An aspartate on the side of a helix marked this site on the type IV secretion protein Rhs from Pseudomonadota. A leucine and a phenylalanine lay beside it, and a neighbouring helix carried more acidic side chains. The binder was a nanobody (VHH) of 118 residues. All structures and binding outcomes were computed from modelled interfaces, and none was measured.

Target sequence: MPESQASCTKDSEVDKNIREARNHYNPFWFYDQVRNKGPWDYKQQGAQYQDLGNFNYGATGAAFGFPDTILYRMAGWAQRQAGTSKPAWGHPLGSSPYGDDPDDQEQIRHGIEYARCRCPS

Starting nanobody: QVQLVESGGGLVRPGGSLRLSCAASGSILIRSVAGWYRQAPGKQRELVARIYEFGIAVYADSVKGRFTISRDNAKNAVYLQMNSLKPEDTAVYYCNARRRSPGRREYWGQGTQVTVSS

The two are predicted to dock like this:
């Protein structure tokens, strides 16, 4: 079958996580995956995995069914709860980047886009 | 300083192939999102392909199935294999890298011309 849509890395760790997210309906399950020290907390393995973690969060959150704005704002809340937010980043209830690092927000957006542009079958 | 240098452009007939190369100074490509953009005369620069450090590749709809982005860690380089080239692929192709740093960092090459014509 020709792949006329996005060329996807079908067996990436993120692709596996996307498929898993689509098979769950409990929001507490999703939280348990992405929380600090959860199975999908890639930054725990090293700072170099921060972008992977944010990309995965966006991709799996979208696959699970969260609206984009909820995913962006939840990341802002997590940043503030960690005490690593900056005043210039605003607030989760305000405007982008919702209290989150703008570089993290960009990776979240790319992950959301990736989950939506996957190769349909 | 980080520099991106493209090569491999040229004139090719429709249906032909070219391989673009992007060589980077230092280790910037290992810790960056690397990509290829193109710009035809009178048009906006558009994303062609992007590859993340964690191995995911993304392509514009117009090139899916024909173009493949890859990286070679040993040579600190990124490649774009372009197959089944069409006249509408004619453009200047630019290598791009984006990395996290204090403030946003984005690097562009000078571009390489690709012309697909009879």
């Amino acid at each position: 079958m020709p792949e006329s849509q996005a060329s996807c890395t079908k067996d990436s760790e993120v692709d596996k996580n996307i498929r898993e997210a689509r098979n769950h309906y409990n929001p507490f399950w999703f939280y348990d995956q992405v929380r600090n020290k959860g199975p999908w907390d890639y930054k725990q393995q090293g700072a170099q995995y921060q972008d992977l973690g944010n990309f995965n969060y966006g991709a799996t959150g979208a696959a699970f069914g969260f609206p984009d704005t909820i995913l962006y704002r939840m990341a802002g809340w997590a940043q503030r709860q960690a005490g690593t937010s900056k005043p210039a980043w605003g607030h989760p209830l305000g405007s982008s980047p919702y209290g989150d690092d703008p570089d993290d927000q960009e990776q979240i957006r790319h992950g959301i886009e990736y989950a939506r542009c996957r190769c349909p079958s | 300083q980080v520099q991106l240098v493209e090569s491999g452009g040229g004139l090719v007939r429709p249906g032909g192939s070219l391989r673009l190369s992007c060589a980077a100074s230092g280790s910037i490509l290992i810790r960056s999102v690397a990509g290829w953009y193109r710009q035809a005369p009178g048009k906006q620069r558009e994303l062609v392909a992007r590859i993340y450090e964690f191995g995911i590749a993304v392509y514009a709809d117009s090139v899916k199935g024909r173009f493949t982005i890859s990286r070679d860690n040993a040579k600190n380089a990124v490649y774009l294999q372009m197959n089944s080239l069409k006249p509408e692929d004619t453009a200047v192709y630019y290598c791009n890298a984006r990395r996290r740093s204090p403030g946003r960092r984005e690097y562009w090459g000078q571009g390489t011309q690709v012309t697909v014509s009879s």

Residues were numbered sequentially along each chain, without an antibody numbering scheme. Each step made substitutions in the baseline, the best nanobody so far, which at first was the starting design.

The first step combined F54L in CDR2 with R100P in CDR3. The pair was predicted to hurt binding severely and was dropped. Binder Phe54 had rested against target Asp51, Leu52 and Phe55, while binder Arg100 had formed salt bridges with target Asp51, Asp101, Asp103 and Asp104. The variant could not be placed reliably. Losing either the aromatic ring or the positive charge could have been responsible.

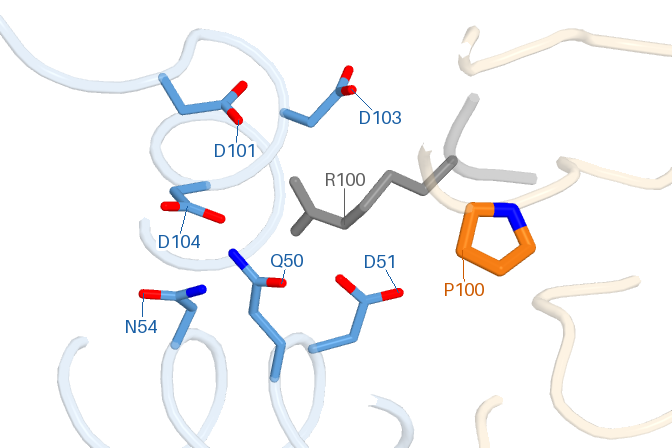
R100P on the baseline pose near target Asp51, Asp101, Asp103 and Asp104, with the old side chain gray, the new one orange and the target's residues blue. In every panel, a dashed line is a polar contact in that particular model; the text follows the consensus of the predictions, so the two can differ.

With Y52D in CDR2 and R100K included, the binder was expected to fall far below the baseline, and neither was kept. Binder Tyr52 had leaned on target Phe55 and hydrogen-bonded to target His110. Aspartate removed that ring and brought negative charge to an acidic site, while lysine kept arginine's charge but offered fewer hydrogen-bond donors. No dependable pose emerged.

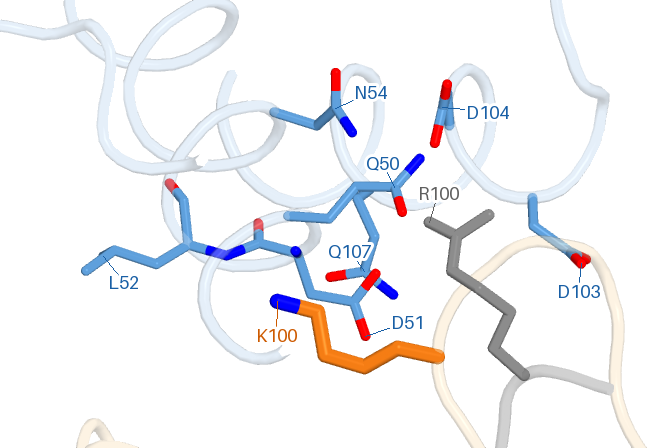
R100K on the baseline pose near target Asp51, Asp103 and Asp104.

For R31F in CDR1 and V58I in CDR2, the prediction was much weaker binding, so the baseline stood. Binder Arg31 had only grazed target Gln48, and binder Val58 had lain against target Tyr114. The variant had no well-defined placement, and these modest contacts did not explain so large a loss.

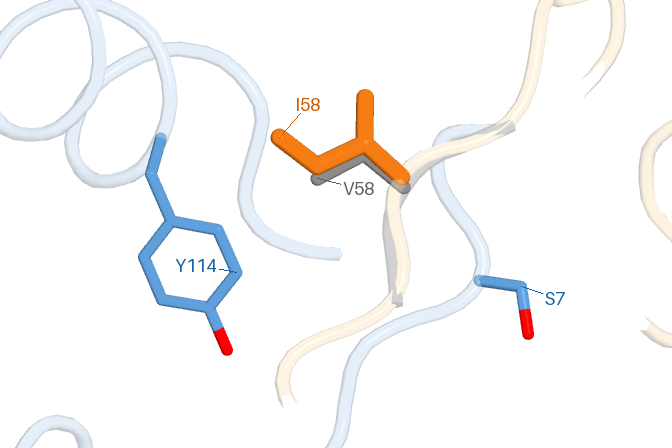
V58I on the baseline pose beside target Ser7 and Tyr114.

The next step paired V58H with R100K. It was predicted to harm binding greatly and was discarded. Histidine put a polar ring where binder Val58 had met target Tyr114, and the modelled complex was again uncertain. Both variants carrying Lys100 had lost heavily, hinting that charge alone could not replace arginine among the target's aspartates, although lysine was never tried by itself.

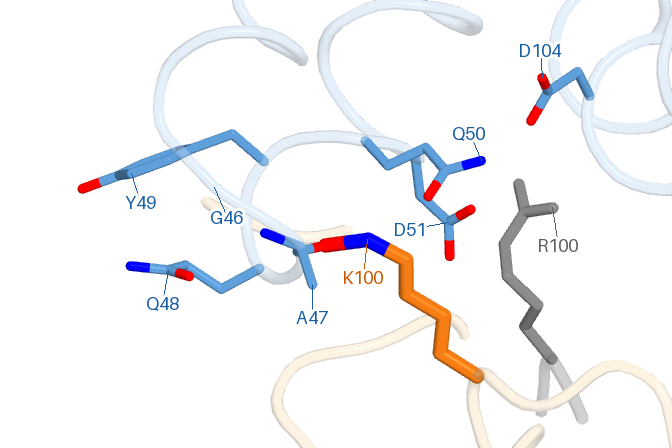
R100K near target Gln48, Gln50, Asp51 and Asp104.

Carrying V33A in CDR1, A57P in CDR2 and R100Y, the binder was expected to underperform the baseline by a wide margin, and the set was rejected. Binder Val33 and Ala57 had merely brushed target Gln107 and Ser7, respectively. Tyrosine gave up the salt bridges of Arg100, and proline may have strained the CDR2 backbone. With no credible pose, the causes could not be separated.

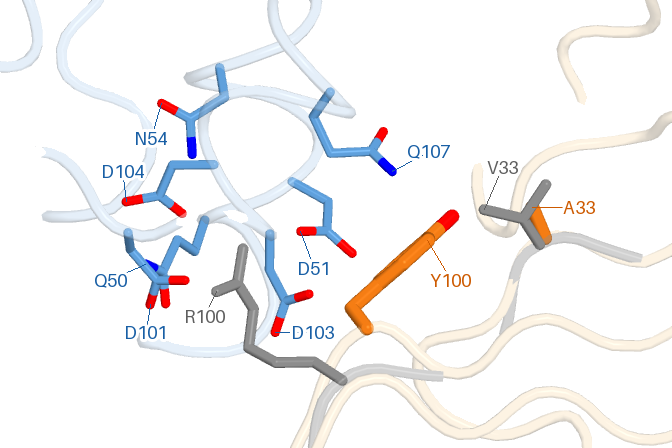
R100Y and V33A on the baseline pose near target Asp51, Asp103 and Gln107.

For V33A alone, predicted binding improved, and this variant became the baseline. The smaller alanine lost valine's glancing touch on target Gln107. Elsewhere, binder Val58 gained contact with target Pro120, binder Arg100 lost its salt bridge to target Asp103, and binder Glu53 came near the like-charged target Asp51. These mixed changes did not clearly explain the gain, though trimming the side chain may have let the surfaces settle together.

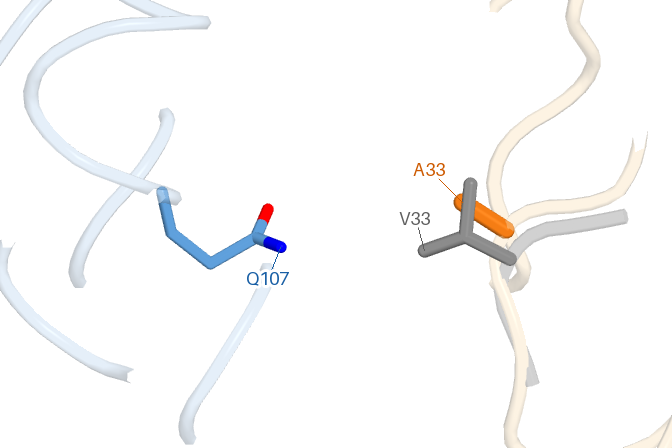
V33A beside target Gln107.

R105P followed in CDR3. It was predicted to hurt binding and was not retained. Binder Arg105 had lain against target Asp103 and formed a salt bridge with it, whereas proline made no lasting contact. The nanobody shifted, and its Arg100 also stopped packing against that aspartate. The lost charge pair or a stiffened loop could have accounted for the decline.

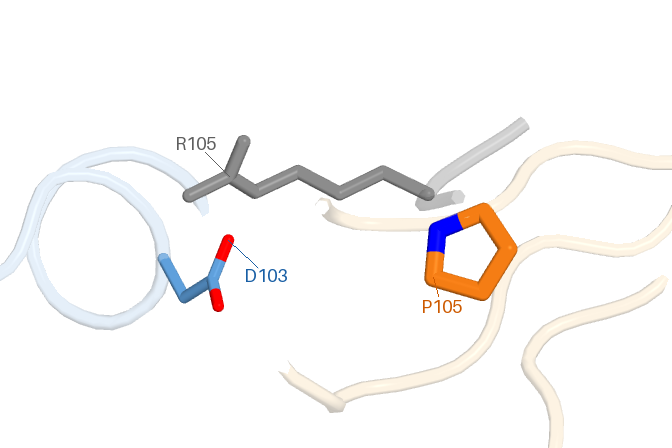
R105P beside target Asp103.

With I30S in CDR1 and R100Y present, the binder was expected to trail the baseline by far, and the pair was set aside. Binder Ile30 had made no consistent contact, but binder Arg100 had still been paired with target Asp51, Asp101 and Asp104. No trustworthy complex was obtained, suggesting that in this combination nothing made up for those salt bridges.

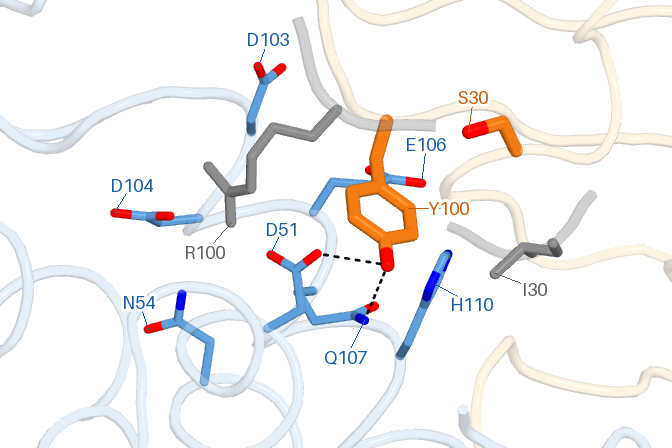
R100Y and I30S with target Asp51, Asp103, Asp104 and Gln107.

For G55A, I56L and Y59G, all in CDR2, the prediction was greatly weakened binding, and none was adopted. Binder Leu56 kept isoleucine's contacts with target Val14, Phe55 and Tyr114 and added target Thr9, which binder Ala55 also grazed. Binder position 59 traded a faint touch on target Cys119 for others on target Gln5, Ala6 and Ser7. The pose moved, and binder Val58 left target Pro120. The contacts explained little, but removing one glycine and introducing another may have reshaped the loop.

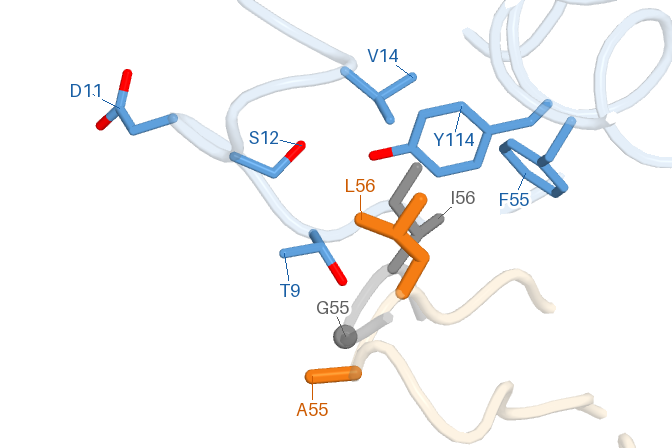
I56L and G55A near target Thr9, Val14, Phe55 and Tyr114.

The next step joined A34M in CDR1 to R100Y. The pair was predicted to help binding and was carried forward. Binder position 34 had no stable target contact before or after. In a shifted pose, binder Tyr100 replaced arginine's salt bridges with packing against target Ala47, Gln50 and Asp51 and hydrogen bonds to target Asp51 and Asp103. Binder Arg50 and Tyr52 gained hydrogen bonds to target Gln107, and Tyr52 moved its packing from target His110 to Asp51. Binder Val58 left target Tyr114 and Pro120.

Tyrosine could suit this spot because its ring covers surface while its hydroxyl donates a hydrogen bond to a carboxylate. Since R100Y had appeared in two losing variants, its value probably depended on its companions. Met34 may have supported the new arrangement from within the nanobody, but neither substitution was isolated.

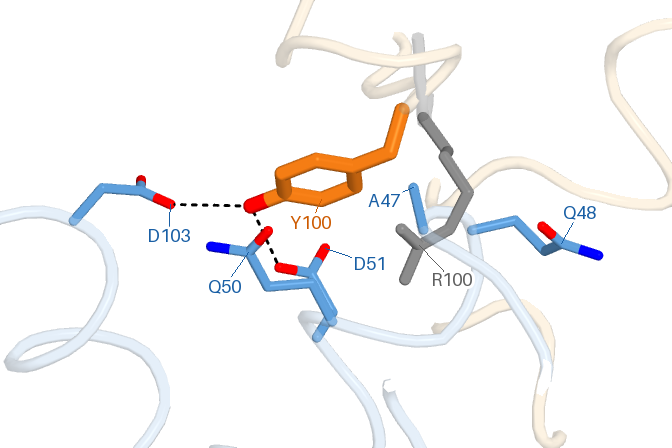
R100Y near target Ala47, Gln50, Asp51 and Asp103, with the old binder laid onto the new pose.

With V58I alone, the binder was expected to track the baseline closely, and the baseline was left unchanged. Binder Val58 now sat against target Phe55 and His110, and isoleucine did the same. The extra carbon apparently fitted without adding anything useful. This cast some suspicion on R31F for the earlier loss, although that step had begun from a different pose.

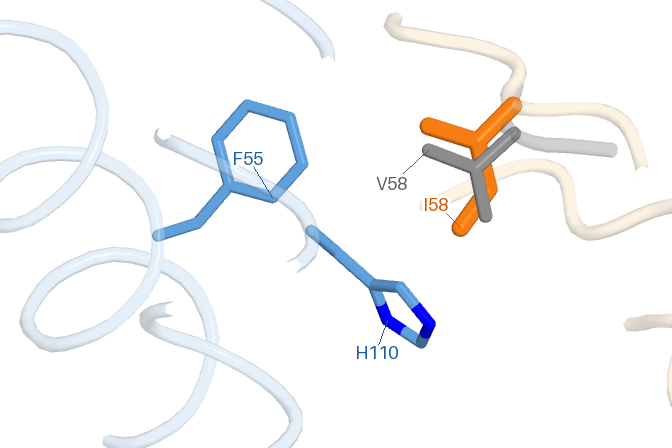
V58I beside target Phe55 and His110.

For F54I, predicted binding weakened sharply, and phenylalanine was retained. Binder Phe54 had been nestled against target Val14, Leu52 and Phe55, and the isoleucine variant found no reliable position. Because isoleucine is also hydrophobic, this single substitution suggested that the patch needed the size and flat shape of the ring, consistent with the earlier loss involving leucine.

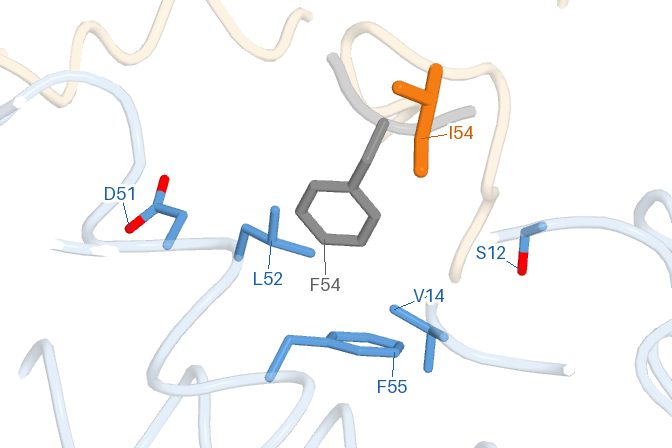
F54I on the baseline pose near target Val14, Leu52 and Phe55.

I30S, V58I and R105I were then combined. They were predicted to help binding, and all entered the baseline. Binder Ile58 preserved the contacts with target Phe55 and His110, while binder positions 30 and 105 had no persistent target contact before or after. Arg105 therefore had no salt bridge left to lose, unlike in the proline step. Binder Tyr100 lost its packing on target Ala47. The contacts did not account for the gain, and as V58I alone had been neutral, an indirect effect involving the other substitutions was plausible.

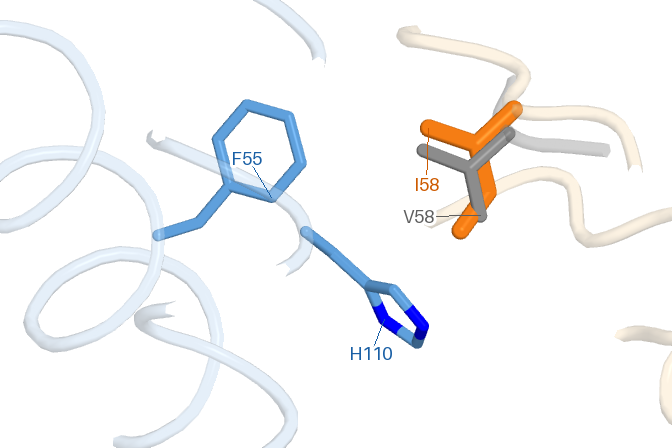
V58I against target Phe55 and His110.

With F54K included, the binder was expected to fall well short of the baseline, a large loss that left Phe54 in place. That binder ring had covered target Val14, Asp51, Leu52 and Phe55, and no convincing pose was found without it. Lysine might in principle have paired with the aspartate, but a flexible, charged chain was probably a poor match for this mostly nonpolar patch.

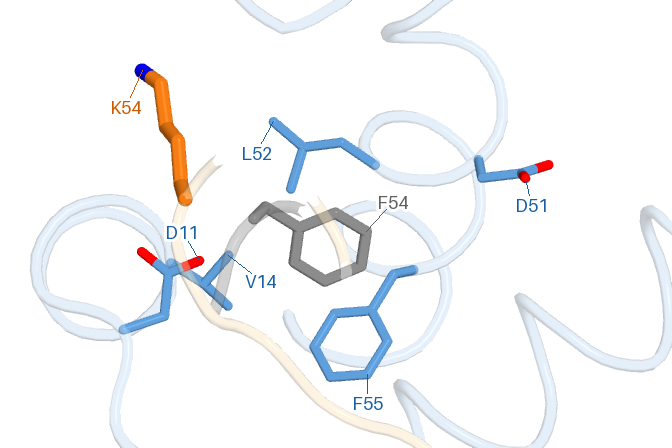
F54K near target Val14, Asp51, Leu52 and Phe55.

For E53N and A57S in CDR2, the prediction was far weaker binding, and both were discarded. Asparagine removed the like-charge approach of binder Glu53 to target Asp51 and hydrogen-bonded to the backbone of target Gln48. Serine lost alanine's light contact with target Ala6 and Ser7. The pose shifted, and although binder Arg104 gained a salt bridge to target Asp104, binder Arg50 and Tyr100 lost their hydrogen bonds to target Gln107 and Asp51, respectively. Relieving the repulsion apparently did not offset this rearrangement.

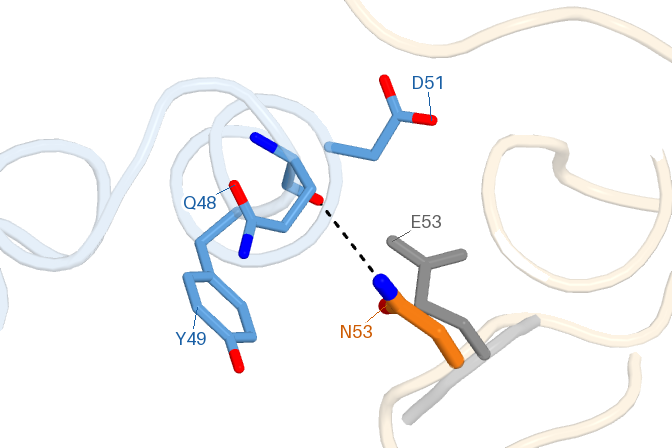
E53N near target Gln48, Tyr49 and Asp51.

The next step made R50S, Y52I and I56V in CDR2. Together they were predicted to damage binding heavily and were rejected. Binder Arg50 and Tyr52 had hydrogen-bonded to target Gln107, with Tyr52 also bonding to target His110. Binder Ile56 had fitted against target Ser12, Val14, Phe55 and Tyr114. Each replacement was smaller, and the complex became uncertain, plausibly because polar reach and packing were removed together.

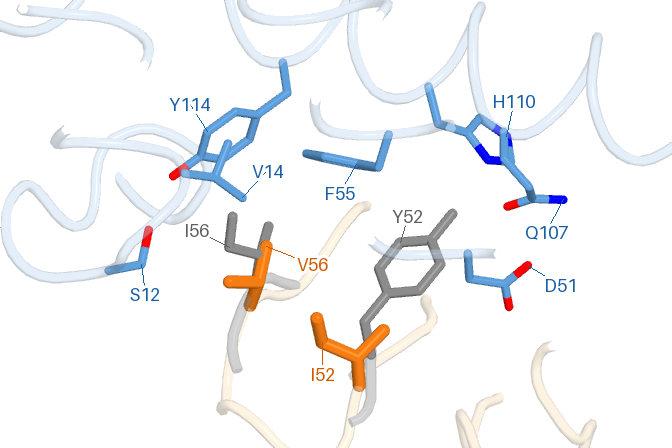
I56V and Y52I on the baseline pose near target Val14, Phe55, Gln107, His110 and Tyr114.

Bearing R98V and Y100T in CDR3, the binder was expected to underperform greatly, so the baseline stayed. Binder Arg98 had formed salt bridges with target Asp51 and Asp103, whereas valine made no steady contact. Binder Thr100 still touched target Asp51 and bonded to the backbone of target Gln48, but lost tyrosine's hydrogen bonds to the aspartates. Binder Arg50 switched from target Gln107 to Glu106. The shorter side chains seemed to leave Asp51 and Asp103 poorly partnered.

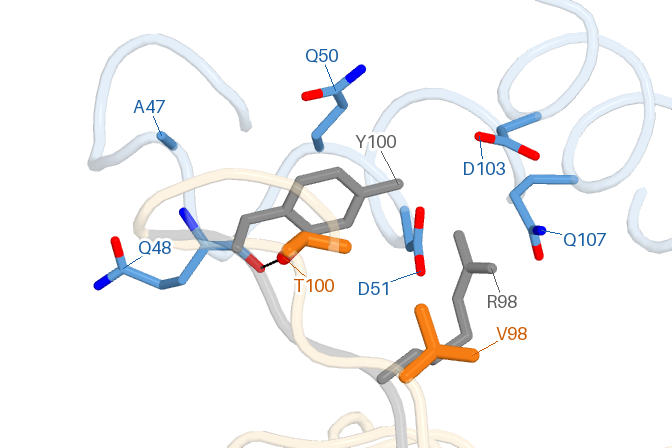
Y100T and R98V near target Gln48, Asp51 and Asp103.

For A57I in CDR2 and R104H in CDR3, predicted binding was much reduced, and neither was kept. Binder Arg104 had formed a salt bridge with target Asp103, but histidine, usually uncharged, hydrogen-bonded to target Glu106 and Arg109 instead. Binder Ile57 lost alanine's slight contact with target Ala6 and Ser7. The nanobody moved, costing its Tyr52 packing and its Tyr100 hydrogen bond at target Asp51. The new bonds apparently did not compensate, though either substitution could have caused the shift.

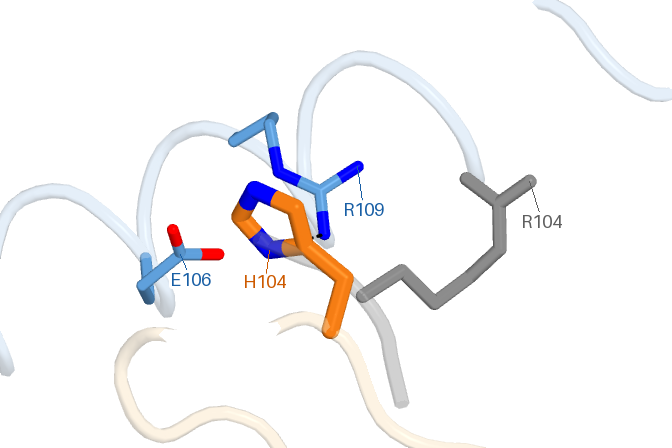
R104H near target Glu106 and Arg109, with the old binder laid onto the new pose.

F54Y in CDR2 was then combined with Y100L and P102E in CDR3. The set was predicted to hurt binding severely and was dropped. Of phenylalanine's partners, binder Tyr54 kept only target Leu52, perhaps because its hydroxyl fitted the nonpolar patch badly. Binder Leu100 lay against target Gln48, Gln50 and Asp51 but could not supply tyrosine's hydrogen bonds. Binder Glu102 lost proline's faint touch on target Ala47 and added negative charge. Hydrogen bonds from binder Arg50 to target Gln107 and from binder Tyr52 to target His110 also disappeared, so the blame could not be placed on one substitution.

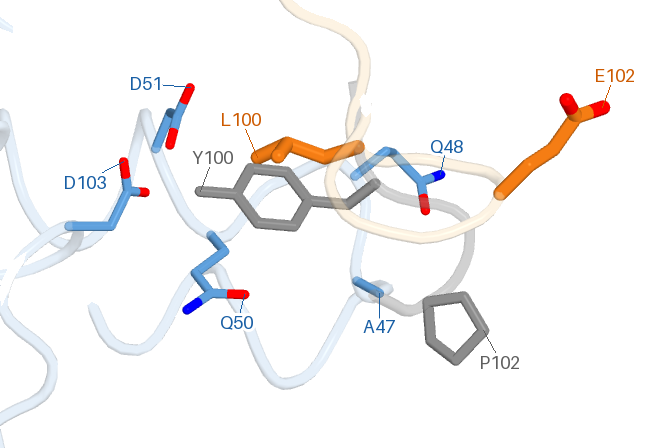
Y100L and P102E near target Ala47, Gln48, Gln50, Asp51 and Asp103.

The best design overall came from the thirteenth step and carried I30S, V33A, A34M, V58I, R100Y and R105I. It was predicted to bind far better than the starting nanobody, and its interface was modelled with confidence.

Final nanobody: QVQLVESGGGLVRPGGSLRLSCAASGSILSRSAMGWYRQAPGKQRELVARIYEFGIAIYADSVKGRFTISRDNAKNAVYLQMNSLKPEDTAVYYCNARRYSPGRIEYWGQGTQVTVSS

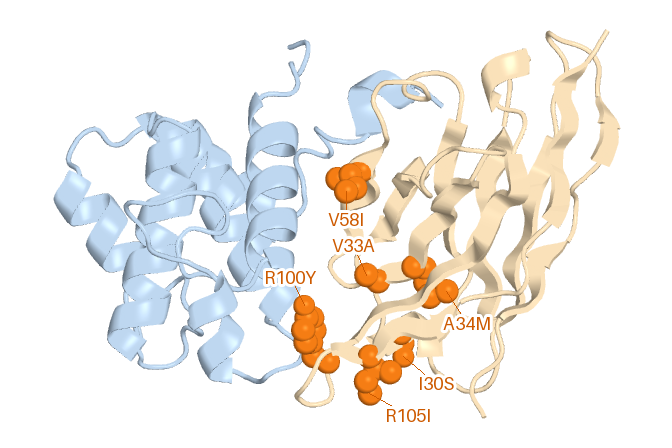
The whole final complex, with the target pale blue, the binder pale orange and the side chains that differ from the start shown as orange spheres.

The predictions favored a binder that covered the target's nonpolar patch with CDR2 and met its acidic cluster with CDR3. The clearest preference was for phenylalanine at binder position 54, against target Val14, Leu52 and Phe55. Binder Ile56 extended this cover to target Tyr114, and valine or isoleucine served about equally at position 58. Binder Arg50 and Tyr52 offered the reach to hydrogen-bond with target Gln107 and, for tyrosine, His110. Target Asp51 and Asp103 were best met by positive charge and hydrogen-bond donors, supplied by binder Arg98, Arg104 and Tyr100, the tyrosine being favored only in designs containing Met34. Apart from positions 54 and 58, these preferences rested on contacts and combined substitutions. Alanine was preferred to valine at binder position 33, at the edge of the interface.

The predictions disfavored isoleucine or lysine at binder position 54, proline at position 105, and combinations that shortened the side chains serving target Asp51, Asp103 and Gln107. Every variant that replaced binder Ala57 also lost, though always alongside other substitutions. New contacts or relief from a nearby like charge were not enough when the central hydrogen bonds were given up.